The target is a bacterial lipoyl-binding domain-containing protein.

Target sequence, possibly a single domain: MGRVALEGAALSLRAPMPGLVLRVLVAEGEQVHPGRPLVVIEAMKMENELRAAGAGLVRRVLVAPGDAVEKGALLVELGPGAR

Starting minibinder: EELSEEERRRRRRYFYQMQQYLDREADRVLRRARRRARRGGRRGRYYRELAEDIEMLYDMLEYLFYEYFYVQIEETEEQILRYYRFFLELARRV

Structure prediction before any mutation:
Amino acid sequence: MGRVALEGAALSLRAPMPGLVLRVLVAEGEQVHPGRPLVVIEAMKMENELRAAGAGLVRRVLVAPGDAVEKGALLVELGPGAR
Amino acid sequence: EELSEEERRRRRRYFYQMQQYLDREADRVLRRARRRARRGGRRGRYYRELAEDIEMLYDMLEYLFYEYFYVQIEETEEQILRYYRFFLELARRV
């Protein structure tokens, strides 16, 4: 249980509301910076880019276009970046 | 620049005040809508659905405020304003 373990979990992207995944903008293995769009969801007939909260490595992408997601669903798992 | 930095501070203060207002107003409006929804029938369904929509708007706005304040993504301002206006429109119906 170290600092490294918390960094990855803290940066992961979860759905802020229910919606339909329209597009996934990153792939596993990519390095992202804060603000990088990761997933686009449709909610209330609006497209919403959901962005990285910090720098990190995309470890897993758990959704695909067409998926319906619930509030809190894990969409993209991020881990510590190159440094 | 000094002017640029002061303007950024003013805008962040504005959005912070908006967030504070949103938190109070959403709580109050949702409680009222849910109370009205308990009456049942057609009017009850109306308020139940309205409360669900307002809750979704609130959840999205809280996420956008997180992006704006914590991640410091200035591009989020316009999206916050759009969702905030939508929230106000729905809240008026309660």

All structures and binding outcomes described here come from computation, and none has been measured.

The first candidate changes Y to K at position 70 of the binder, and predicted affinity is higher. On helix 2, Y70 only grazes the target's A53, whereas lysine packs against it, perhaps because a flexible chain fits there more easily than a ring. Elsewhere, the binder's Y63 gains contact with target L13, although its I73 leaves target G35 and its E67 and Q79 lose hydrogen bonds to the target. This candidate becomes the current lead.

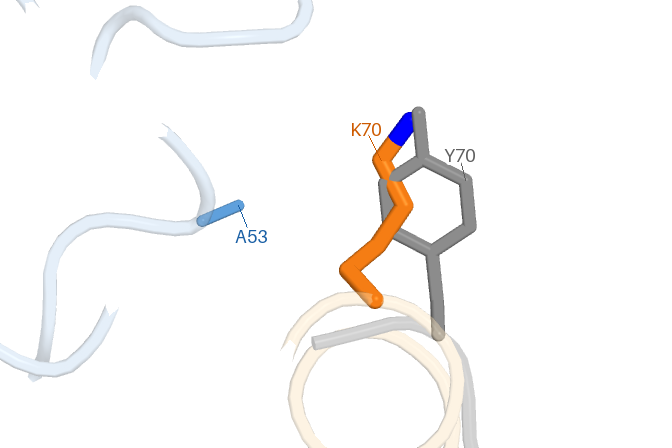
Y to K at position 70 beside target A53, with the old side chain in gray, the new one in orange and target residues in blue. Only one of the repeated predictions is pictured each time, with dashes for its possible hydrogen bonds; the text goes by what most predictions agree on, which may be fewer bonds.

Mutating Q to M at position 79, on binder helix 3, makes computed binding go down. Glutamine lightly touches the target's N48 and E49, and methionine makes equally faint contact with its E47 and N48. The swap appears to give up an amide capable of hydrogen bonding for little hydrophobic packing in return, even though binder I73 regains target G35.

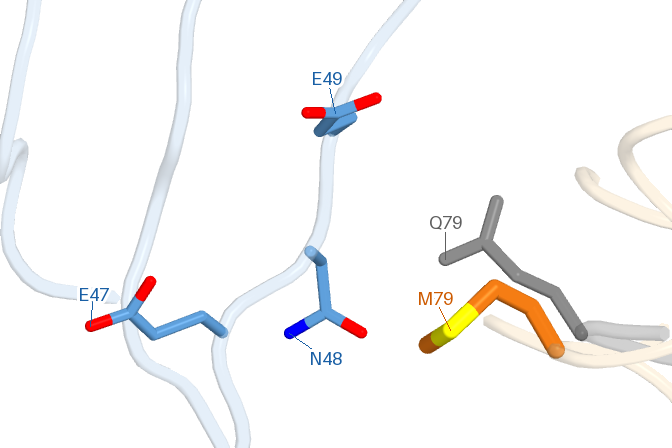
Q to M at position 79, with target E47, N48 and E49.

With D to R at position 59, on helix 2, the candidate is expected to be a much weaker binder. D59 lies against the target's K71 and forms a salt bridge with it. Arginine would bring a positive charge toward that lysine, so repulsion is a likely cause, though the mutant cannot be placed reliably on the target.

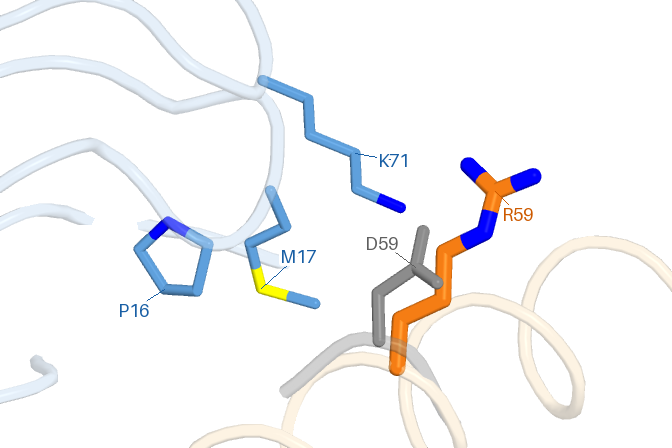
D to R at position 59, with target P16, M17 and K71.

The next candidate combines M to D at position 60 with T to E at position 76, and the calculation strongly disfavors it. In the current lead, M60 on helix 2 nestles against the target's P16, M17 and N48, while T76 on helix 3 just brushes target R51. No dependable bound arrangement emerges for the mutant. Putting a charge into M60's largely nonpolar surroundings seems the likelier problem, but the two effects cannot be separated.

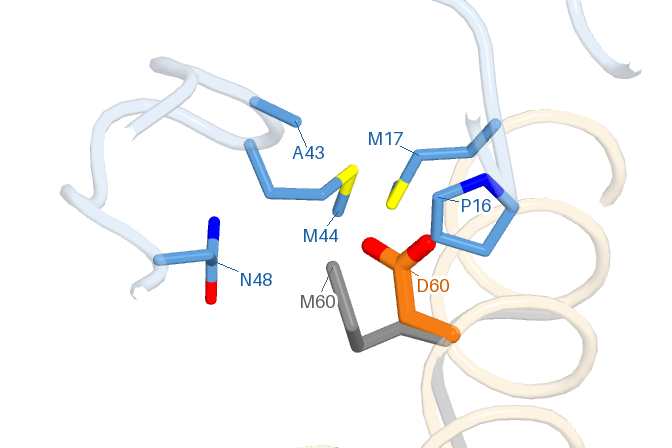
M to D at position 60, overlaid on the earlier design's pose, with target P16, M17, A43, M44 and N48.

Predicted affinity is lower after M to A at position 56. From helix 2, methionine reaches the target's M17 and M44, whereas alanine scarcely meets either, and binder Y63 also loses target L13. The two target methionines seem to need a nonpolar partner with enough length to reach them.

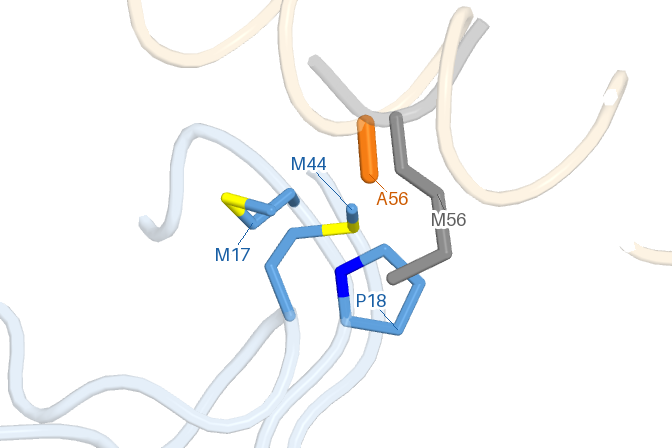
M to A at position 56, near target M17, P18 and M44.

Changing Q to N at position 79 gives a candidate that is inferior by the score. Asparagine keeps the amide but is one carbon shorter, and this candidate's placement is uncertain. Taken with the methionine result, this suggests that both reach and polarity matter near the target's N48 and E49, however light glutamine's contact looks.

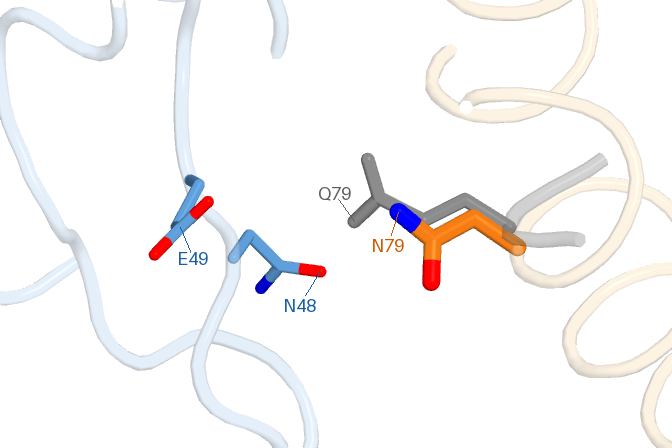
Q to N at position 79, alongside target N48 and E49.

D to L at position 59 is disfavored by the calculation. Leucine still rests against the target's K71 and adds contact with its M17, but cannot form a salt bridge. The extra nonpolar contact apparently does not repay the loss of the charge pair.

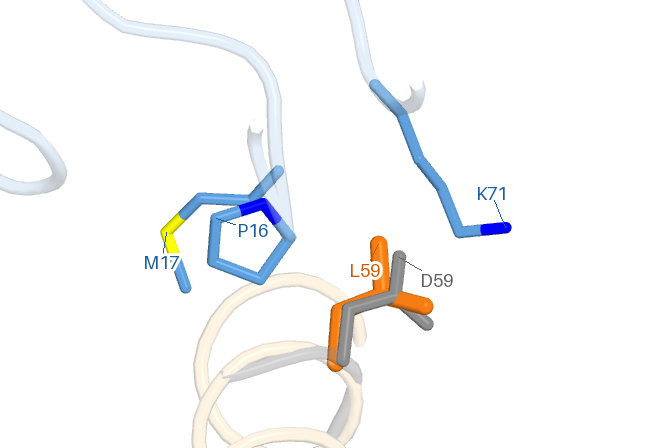
D to L at position 59, near target P16, M17 and K71.

When M to Y at position 56 is paired with Y to L at position 83, computed binding goes down sharply. In the current lead, M56 meets target M17 and M44, while Y83 on helix 3 lies against target M46 and N48 and hydrogen bonds to the latter. The mutant has no trustworthy docked structure. A rigid ring may crowd the methionines, and leucine cannot supply the hydrogen bond, but neither mutation can be blamed individually.

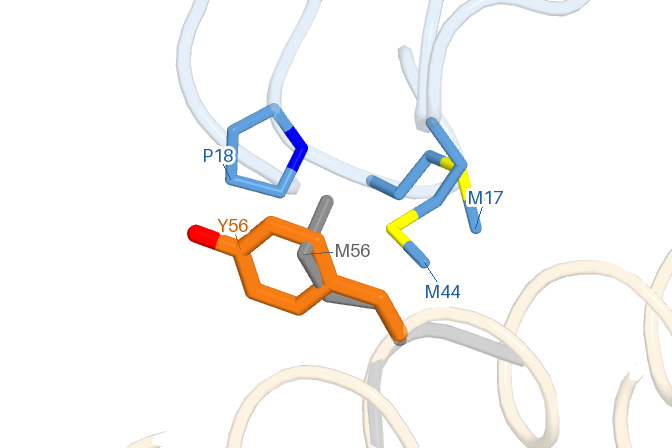
M to Y at position 56, with target M17, P18 and M44.

A candidate carrying E to I at position 75, on helix 3, is expected to be a weaker binder. Isoleucine presses against the target's R51, which glutamate hardly reached, and binder I73 picks up target G35, but binder E67 loses its contact with that arginine. Removing a negative charge near R51 may cost more than the new packing provides.

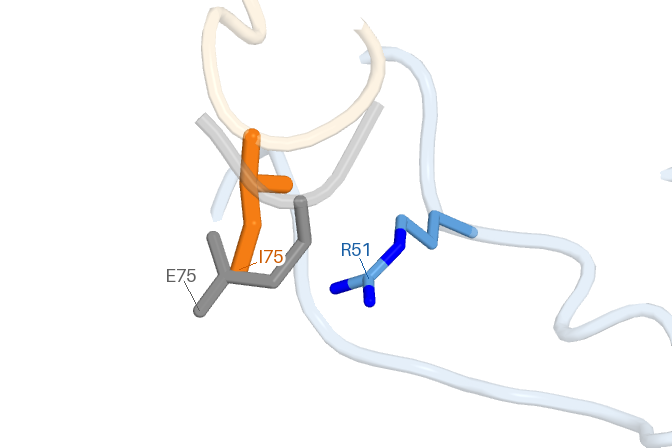
E to I at position 75, beside target R51.

Mutating K to Q at position 70 leaves predicted affinity about the same. Both side chains sit against the target's A53, which suggests that the earlier gain owes more to a slender, flexible shape than to positive charge. The current lead keeps K70.

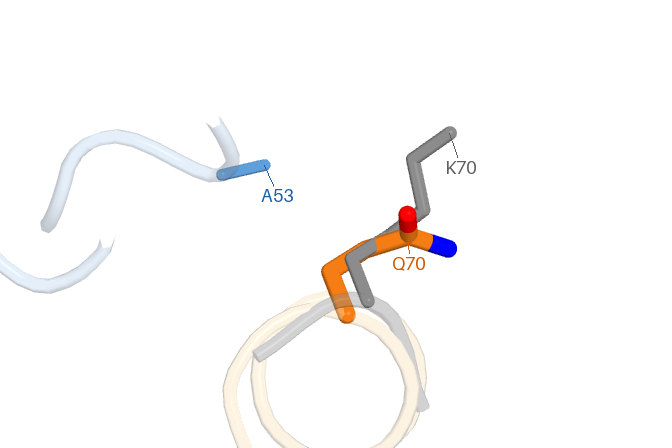
K to Q at position 70, next to target A53.

With D to F at position 59, the candidate is far inferior by the score. Phenylalanine cannot reproduce the salt bridge to target K71, and its bulk may be harder to accommodate than leucine's. The modelled complex is too uncertain to show where the ring would go.

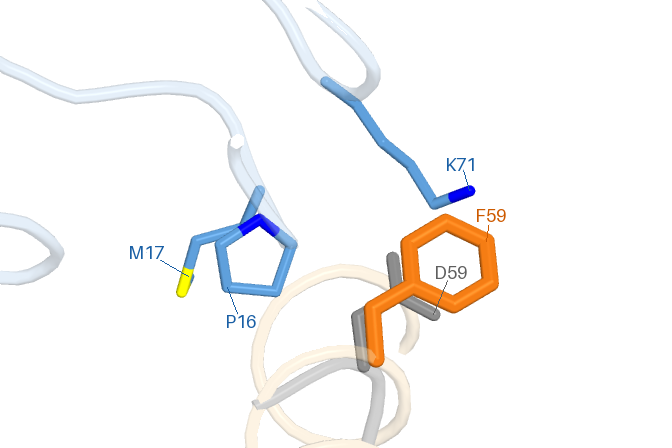
D to F at position 59, alongside target P16, M17 and K71.

Together, Y to H at position 63 and I to K at position 73 lower predicted affinity. On helix 2, Y63 covers the target's L13, P16 and L50 and hydrogen bonds to the backbone of its R51, while histidine retains only P16. In the binder's loop, K73 keeps isoleucine's contact with target R51 and adds target G35, but sets a positive charge beside the arginine. Either change could outweigh the hydrogen bond that binder E67 recovers with the R51 backbone.

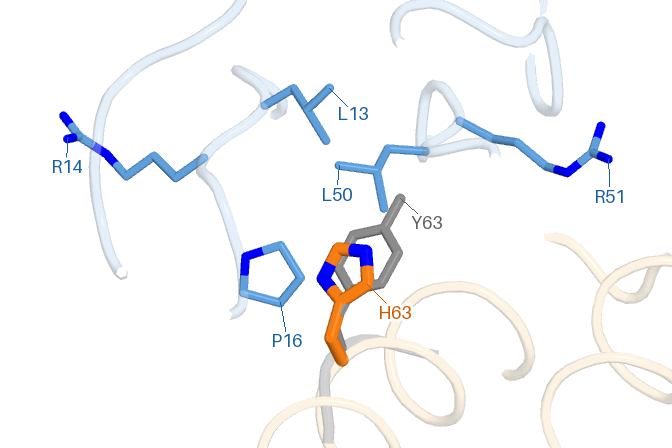
Y to H at position 63, with target L13, R14, P16, L50 and R51.

The calculation heavily disfavors Y to L at position 63, made on its own. No reliable binding mode is found, but leucine lacks both the broad ring that spans target L13, P16 and L50 and the hydroxyl that can bond to the target's backbone. Tyrosine's value probably lies in offering the two together.

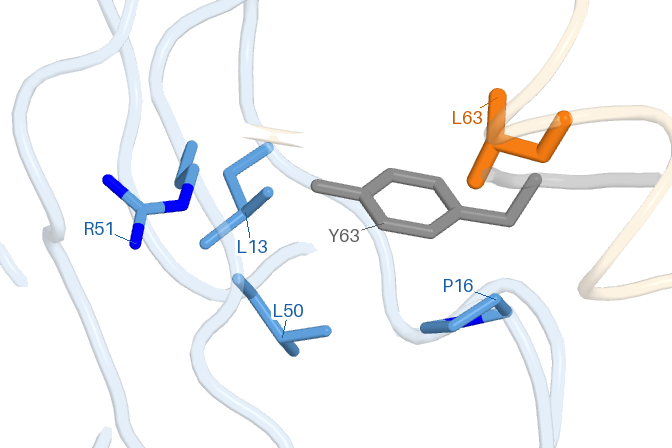
Y to L at position 63, near target L13, P16, L50 and R51.

Computed binding goes up with L to V at position 57, on helix 2. Leucine and valine both contact the target's M44, so the contacts do not explain the gain. This candidate, carrying V57 and K70, becomes the current lead.

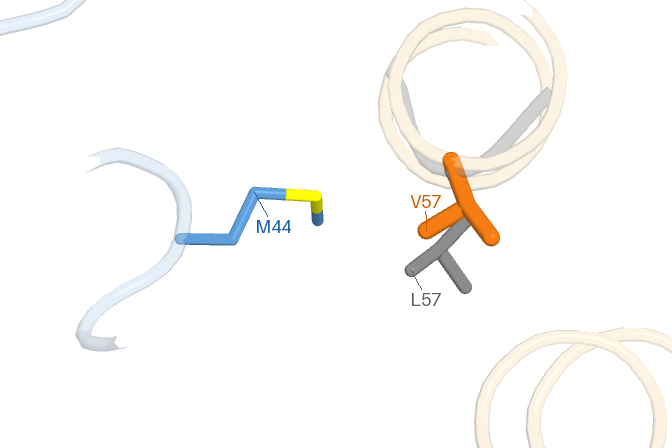
L to V at position 57, beside target M44.

After D to G at position 59, predicted affinity is much lower. Glycine only skims the target's P16 and K71, and the salt bridge disappears, although binder M56 gains contact with target P18. Glycine may also destabilize helix 2. Every replacement tried here removes the negative charge and fares worse, which points to the salt bridge as the feature to preserve.

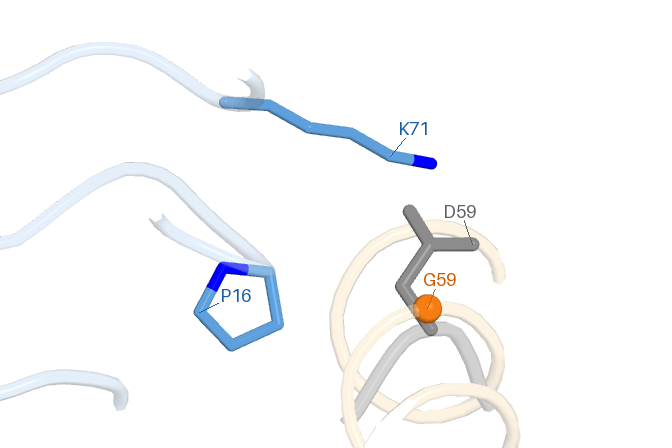
D to G at position 59, with target P16 and K71.

Combining F to H at position 69 with Y to N at position 83 yields a candidate that is favored by the calculation. Position 69, on helix 2, has no consistent target contact with either residue. On helix 3, N83 packs less widely than tyrosine but keeps the contact with target M46 and the hydrogen bond to target N48. Elsewhere, binder M56 gains target P18, binder M60 gains target L50, and binder E67 again bonds to the backbone of target R51, while binder R82 leaves target M46. Helix 2 may be settling more closely onto the target, though neither mutation can take sole credit. Both are kept.

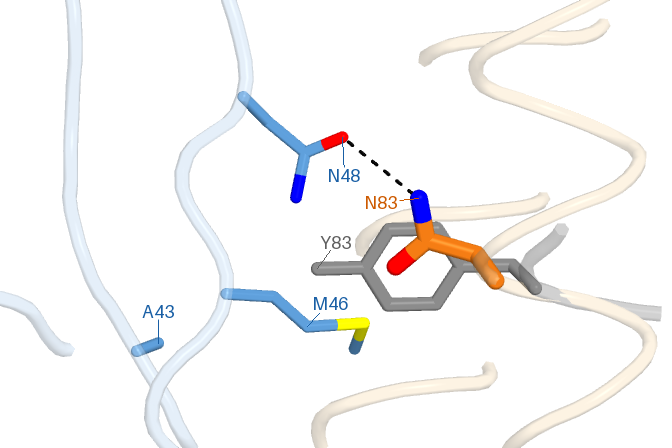
Y to N at position 83, with target A43, M46 and N48.

This candidate is the best overall and is expected to be a much stronger binder than the starting design, with a confidently predicted interface. It carries L to V at position 57, F to H at position 69, Y to K at position 70 and Y to N at position 83.

Final sequence: EELSEEERRRRRRYFYQMQQYLDREADRVLRRARRRARRGGRRGRYYRELAEDIEMVYDMLEYLFYEYHKVQIEETEEQILRNYRFFLELARRV

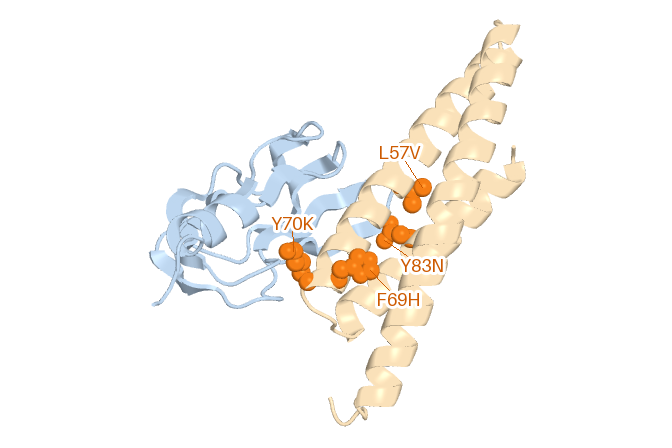
The whole final complex, with the target in pale blue, the binder in pale orange and side chains that differ from the start as orange spheres.

For this target, the predictions favor a binder whose helix 2 presents a nonpolar face with a few well-placed polar groups. That means methionine at 56 and a compact valine at 57 against target M44, methionine at 60 over target P16, M17, N48 and L50, and aspartate at 59 paired with target K71. Tyrosine at 63 supplies both broad packing and a hydrogen bond to the backbone of target R51, while a flexible lysine or glutamine at 70 suits target A53.

On helix 3, the predictions favor glutamine at 79 and a hydrogen-bonding residue at 83, both facing target N48, with asparagine at 83 tested only alongside histidine at 69. The binder's Y66, E67, V71, I73 and F86 complete the modelled interface, though none is varied alone. The changes to avoid are removing the acid at 59, trimming 56 to alanine, giving up tyrosine at 63, and trading polar residues at 75 or 79 for hydrophobic ones. Paired mutations also suggest, less firmly, keeping charge out of position 60 and positive side chains away from the target's R51.